# Fitting a minibinder to a bacterial DUF4160 protein

The surface covered by this binder lies on a bacterial DUF4160 domain-containing protein. It combines a short strand, a largely hydrophobic helical stretch and a glycine-rich loop. The 85-residue minibinder meets it mainly through its second and fourth helices.

Target sequence: MPSLFQIGSYKVFFWSNENNEPIHVHISKGKPAANATKVWLTSGGGCVLANNNGKIPQKELNELLEIIAAQYFLICSEWKEHFCTEEIAYYC

Starting binder: SEEEEADVDPNTPAGKRRMKRFLLRMLGKNLDILIKEMPSKAQAEKIAALKEKLGKVLSDDDDKEQDEIFAELLKVLKDEAKKLQ

Folding the sequences together gives this model.
């Protein structure tokens, strides 16, 4: 599991077995879990919430989304390196 | 490499400062990638100047300067990501 960074108690990561999926990250408070909040990176250079299954409070979620969007280039780079691909698929 | 964080309580002033510095280093990696992939030489030079400013701010370890450049980096990186689309 590639962990990208941590913001306070929140870990931002993607699972290591998501080959050929559209680029996305998860956010969990503490230990990574299957029901972690999911965020799509968009082809437009930002990110959108897929679901908030981790039930992150809205104010904190908005702040996390802003930081994730600012990490766009790093996330894309880590994703391409991890999945050995030069092309990124986008859900949206 | 983004997992160099120690077992420092993130709710303490020391933990928050360590986390901020860690996030600033991560934003700096975004600048490195942006510089390499930038199609405009003039824009790449602007981003390189920002990267040098970040290095100075981290070296000085001044909390106020770190807060200021954090906000600046968030804006710049989001704006540049939108332009690539």
């Amino acid at each position: 599991m590639p962990s990208l960074f941590q913001i306070g108690s929140y870990k931002v990561f993607f699972w290591s077995n998501e080959n050929n999926e559209p680029i996305h990250v998860h956010i969990s408070k503490g230990k990574p879990a299957a029901n972690a909040t999911k965020v799509w990176l968009t082809s437009g250079g930002g990110c959108v919430l897929a679901n908030n299954n981790g039930k992150i409070p809205q104010k904190e979620l908005n702040e996390l989304l802003e930081i994730i969007a600012a990490q766009y280039f790093l996330i894309c780079s880590e994703w391409k390196e991890h999945f050995c691909t030069e092309e990124i698929a986008y859900y949206c | 490499s983004e997992e160099e964080e120690a077992d420092v309580d993130p709710n303490t002033p020391a933990g928050k400062r360590r986390m901020k510095r860690f996030l600033l280093r991560m934003l700096g990696k975004n600048l490195d990638i942006l510089i390499k992939e930038m199609p405009s030489k003039a824009q790449a030079e602007k981003i390189a100047a920002l990267k040098e400013k970040l290095g100075k701010v981290l070296s000085d370890d001044d909390d106020k300067e770190q807060d200021e450049i954090f906000a600046e980096l968030l804006k710049v990186l989001k704006d540049e990501a939108k332009k690539l689309q």

Binder helix 2 runs from the target's Phe5 and Ile7 to its Gln71, Phe73 and Leu74, while helix 4 passes the target's Glu66, Ala70 and Phe73 toward Gly45. All structures and outcomes here are computed rather than measured, with each effect coming from a comparison of predicted interfaces. Each variant is built on, and compared with, the best design so far, called the baseline.

## F22Y/Q43I/I69M

With F22Y/Q43I/I69M, the modelled interaction gets much stronger, and this variant becomes the baseline. Binder Phe22 has no stable contact, whereas Tyr22 rests against target Phe5 and Gln6 and hydrogen-bonds to the Gln6 backbone. Binder positions 43 and 69 make no lasting target contact before or after. The new hydroxyl plausibly ties helix 2 to the strand, but the three substitutions cannot be credited separately.

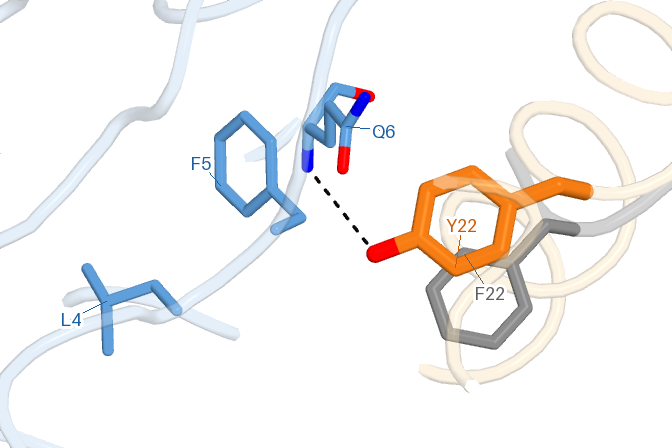
F22Y beside target Leu4, Phe5 and Gln6, with the old side chain gray, the new one orange and target residues blue. The close-ups each come from a single predicted structure, whose polar contacts are dashed; the discussion ignores those that don't recur across predictions.

## L23V/L27S/N30S

L23V/L27S/N30S scores below the baseline. Binder residue 23 moves from target Ile7 to Ile67. Both serines hydrogen-bond to target Gln71, but they lack the packing of Leu27 and Asn30, as well as Asn30's bonds to the backbone of target Phe73 and Leu74. The shorter side chains probably fill this space less well.

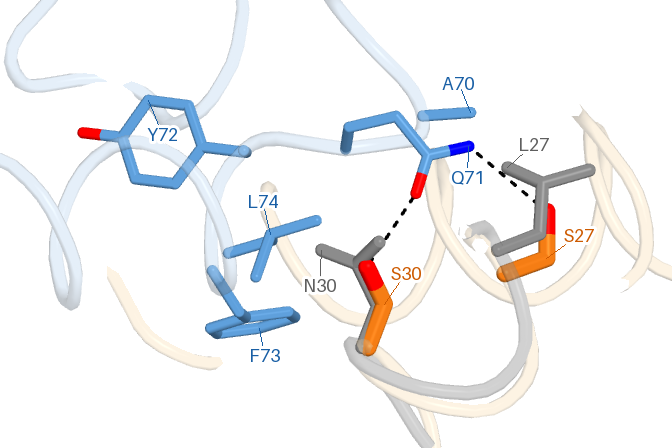
N30S and L27S near the target stretch from Ala70 to Leu74.

## L23A/K29S/Q85R

L23A/K29S/Q85R brings a large predicted loss. In the baseline, binder Leu23 touches target Ile7, Lys29 lies against target Leu74, and Gln85 covers the target loop from Ser43 to Gly45. The variant cannot be placed reliably, so its contacts are unknown. Either trimming two side chains or adding a long, charged one could be responsible.

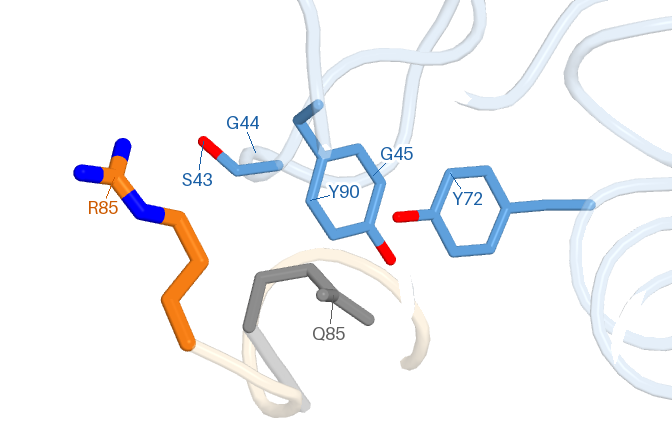
Q85R with target Ser43, Gly44, Gly45 and Tyr72.

## L74F

L74F leaves the modelled interaction much weaker. The binder's new phenylalanine keeps the leucine's contacts with target Glu66 and Ile67 and adds Ala70. However, binder Phe70 loses its packing against target Ile67, as does binder Lys78 against Glu66. The ring may displace its neighbours: touching more residues need not mean fitting better.

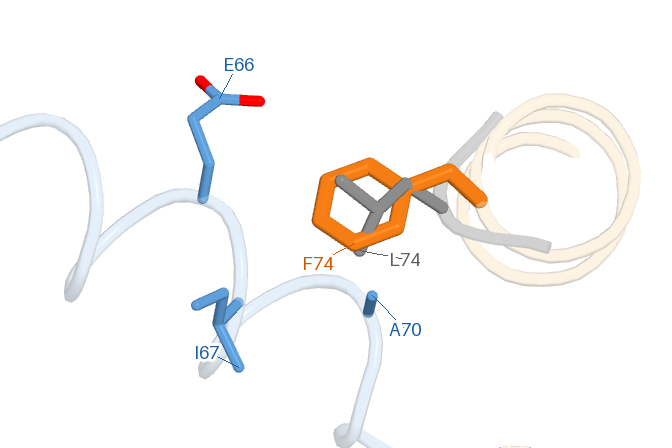
L74F beside target Glu66, Ile67 and Ala70.

## N30D

N30D scores far below the baseline. Binder Asn30 hydrogen-bonds to target Gln71 and the backbone of Phe73 and Leu74; with aspartate, no dependable complex emerges. Aspartate has nearly the same shape, but its side chain is charged and cannot donate a hydrogen bond. This suggests that the site suits a neutral amide.

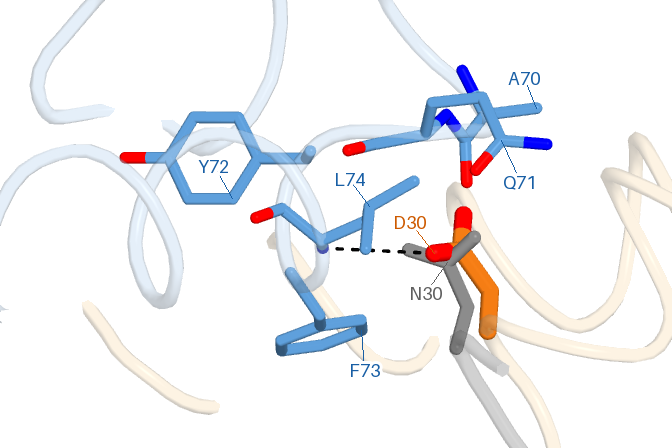
N30D with target Gln71, Phe73 and Leu74.

## Y22F/I47V/L77F

For Y22F/I47V/L77F, the predicted loss is large, and the binder's placement becomes uncertain. Binder residue 22 gives up its hydroxyl, while a bulky ring replaces Leu77, which sits against target Ala70 and Phe73. Binder Ile47 has no regular target contact, making the other two substitutions the likelier causes.

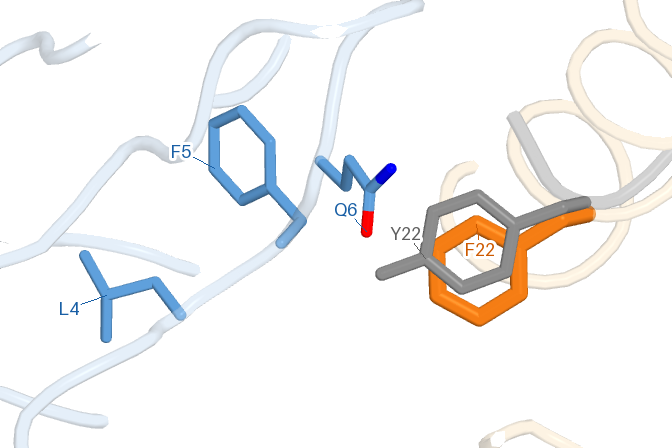
Y22F, overlaid on the baseline's pose, near target Leu4, Phe5 and Gln6.

## Y22W/N30H/Q85I

Y22W/N30H/Q85I falls far below the baseline and yields no trustworthy arrangement. It replaces binder Tyr22 at the target strand, Asn30 at the helical stretch and Gln85 at the loop. The larger rings may be unable to reproduce the original hydrogen bonds, although no single cause is isolated.

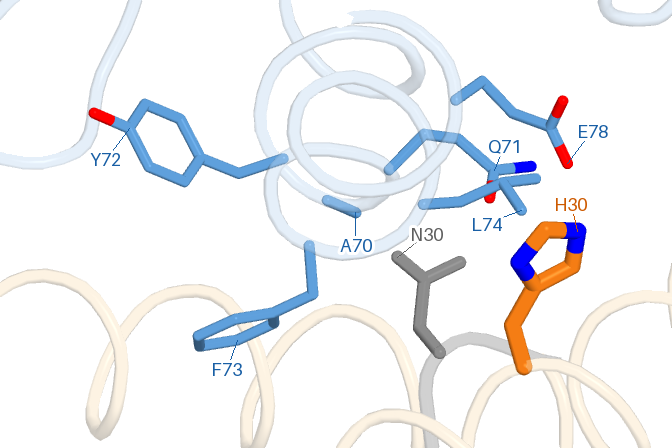
N30H, overlaid on the baseline's pose, with target Ala70 through Leu74 and Glu78.

## A6E/N30Q/K36N

The modelled interaction gets much weaker with A6E/N30Q/K36N. Binder Gln30 still hydrogen-bonds to target Gln71 and the nearby backbone, even adding Ala70 and Tyr72. Yet binder Tyr22 lets go of target Gln6, and binder Met19 of Gly8. The longer amide may push helix 2 off the strand. Binder residue 6 also loses a glancing contact with Gln6 and could contribute, while residue 36 stays out of contact.

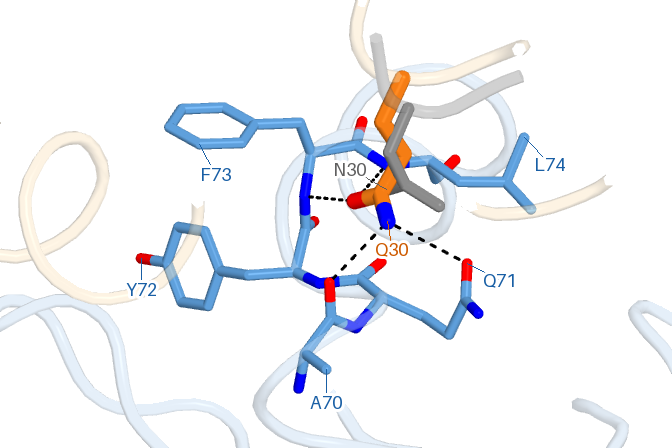
N30Q alongside target Ala70 through Leu74.

## Y22T

Y22T gives a predicted loss. Unlike tyrosine, binder Thr22 keeps no hold on target Phe5 or Gln6, and binder Leu74 also loses target Glu66. Threonine has a hydroxyl, but is probably too short to carry it to the strand.

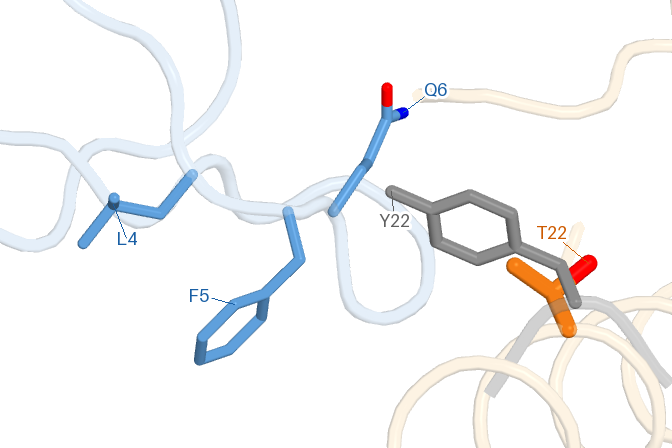
Y22T near target Leu4, Phe5 and Gln6.

## Y22H

Y22H scores about level with the baseline, which keeps Tyr22. Histidine reproduces both the packing against target Phe5 and Gln6 and the hydrogen bond to the Gln6 backbone. A modestly sized ring with a polar group appears to be the useful shared feature.

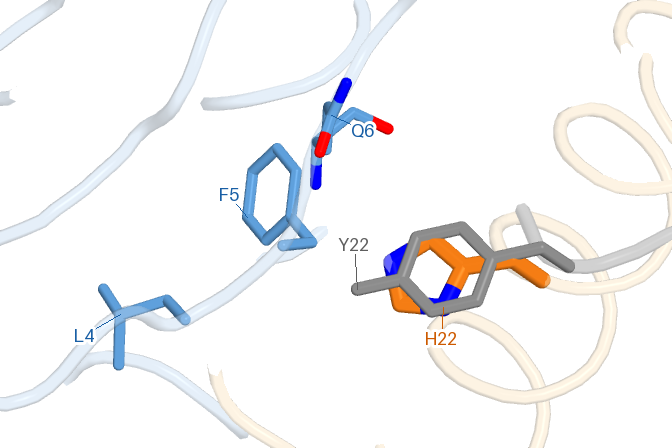
Y22H beside target Leu4, Phe5 and Gln6.

## E4R/L77P/E80K

E4R/L77P/E80K weakens the modelled interaction sharply. Binder positions 77 and 80 both lose target Phe73, with Pro77 touching Ala69 and Ala70, and binder Asn30 loses its bond to target Gln71. New contacts, including a salt bridge from binder Glu37 to the target's own Lys80, do not compensate. Proline probably distorts helix 4; binder residue 4 remains outside the interface.

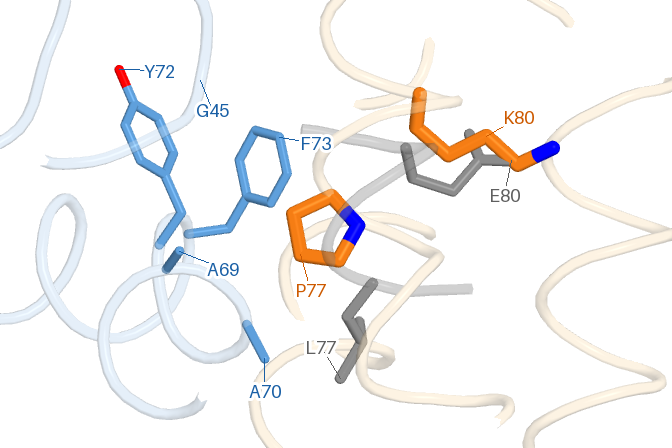
L77P and E80K with target Ala69, Ala70 and Phe73.

## L77F

L77F alone produces a large predicted loss. Binder Leu77 fits against target Ala70 and Phe73, whereas the phenylalanine variant has no reliable placement, perhaps because the rigid ring is too broad. This substitution could by itself account for the Y22F/I47V/L77F result.

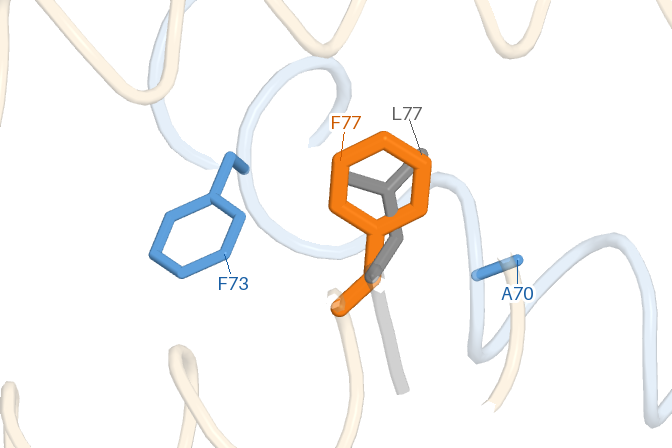
L77F beside target Ala70 and Phe73.

## A81V

With A81V, the design scores far below the baseline, and its docking is uncertain. Binder Ala81 nestles among target Gly45, Tyr72 and Phe73. Valine's two extra methyl groups likely hold the surfaces apart, and its branched side chain is also less suited to a helix.

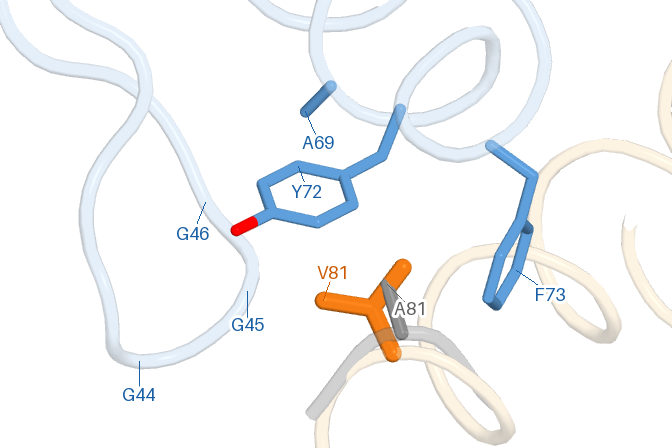
A81V, overlaid on the baseline's pose, among target Gly45, Tyr72 and Phe73.

## M38T

M38T brings a predicted gain and is carried into the new baseline. Neither methionine nor threonine at this binder loop position stays in touch with the target. Elsewhere, binder Leu74 and Lys78 lose packing against target Glu66. These contacts do not explain the gain.

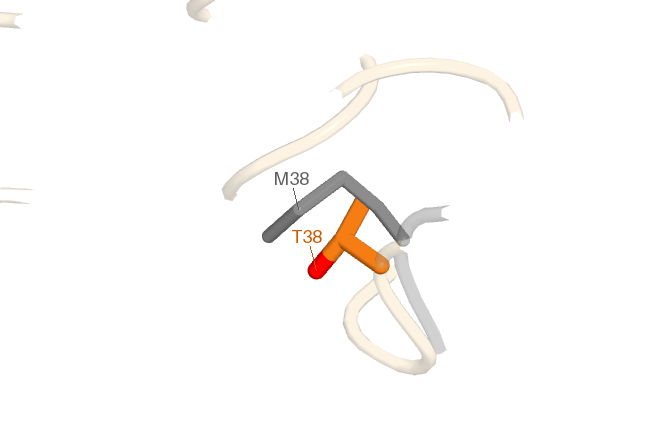
M38T, with no target residue near enough to be drawn.

## Y22F/T38M/E80Q

Y22F/T38M/E80Q scores far below the new baseline. Binder Phe22 keeps target Phe5 but loses Gln6 and its backbone hydrogen bond, and binder Met26 comes off Phe5. Binder Gln80 touches target Phe73 as glutamate does. The missing hydroxyl is a plausible contributor, but T38M also undoes the preceding predicted gain.

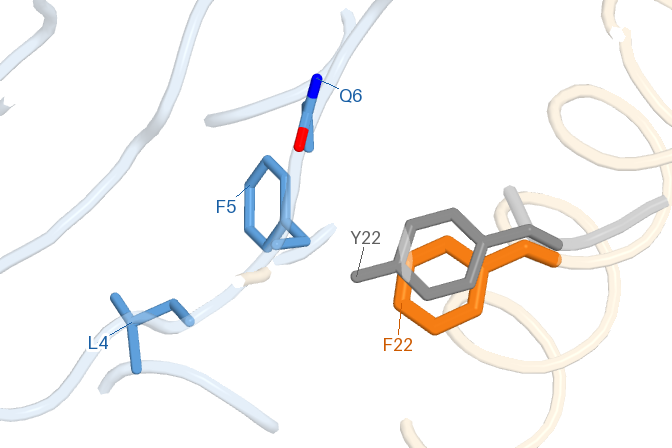
Y22F with target Leu4, Phe5 and Gln6.

## L23H/N30F/E80D

L23H/N30F/E80D causes a large predicted loss, leaving no credible complex to inspect. Binder Phe30 cannot form asparagine's side-chain hydrogen bonds, His23 brings polarity to the contact with target Ile7, and Asp80 shortens the reach toward target Phe73. Any of these could contribute.

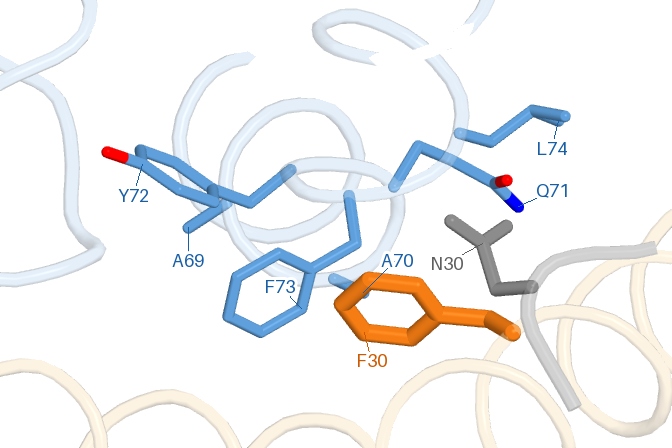
N30F near target Ala69 through Leu74.

## N30Y

N30Y makes the modelled interaction much weaker, with the binder's position unresolved. Tyrosine can hydrogen-bond, but its ring is probably too large for the space binder Asn30 occupies among target Gln71, Phe73 and Leu74.

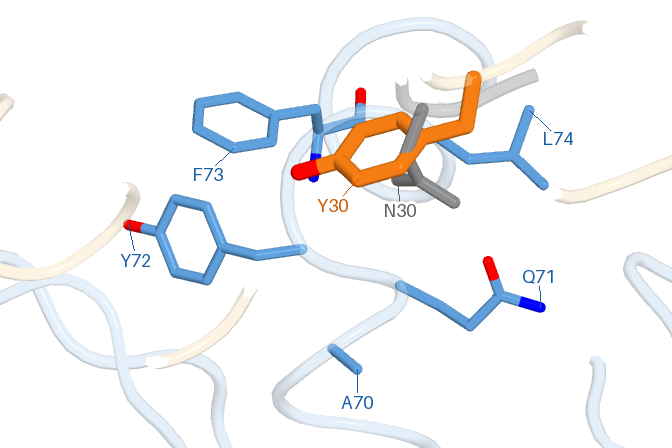
N30Y, overlaid on the baseline's pose, beside target Ala70 through Leu74.

## The resulting design

The best design carries F22Y/M38T/Q43I/I69M and scores far above the starting binder, with a confidently predicted interface.

Final sequence: SEEEEADVDPNTPAGKRRMKRYLLRMLGKNLDILIKETPSKAIAEKIAALKEKLGKVLSDDDDKEQDEMFAELLKVLKDEAKKLQ

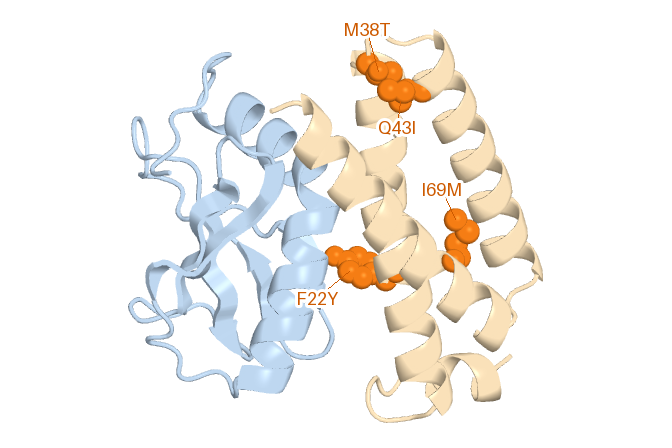
The whole final complex, with the target pale blue, the binder pale orange and side chains that differ from the start as orange spheres.

## What this target wants from a binder

On helix 2, the predictions favor asparagine at binder position 30, where a compact amide meets target Gln71 and the backbone of Phe73 and Leu74. Every variant replacing it scores lower, though only aspartate and tyrosine are tested alone. At binder position 22, they favor tyrosine or histidine, which can lie against target Phe5 while bonding to the Gln6 backbone. Binder Leu23 and Leu27 supply hydrophobic packing between these sites.

On helix 4, the predictions favor leucine at binder positions 74 and 77 and alanine at 81. Binder Ile33, Leu34, Leu77, Glu80, Ala81 and Leu84 surround target Phe73, while binder Lys78 forms a salt bridge with target Glu66. Threonine is preferred to methionine at binder position 38, for reasons that remain unclear.

The predictions argue against added bulk at binder positions 74, 77 and 81, a negative charge or large ring at 30, a short side chain at 22, and probably proline within helix 4.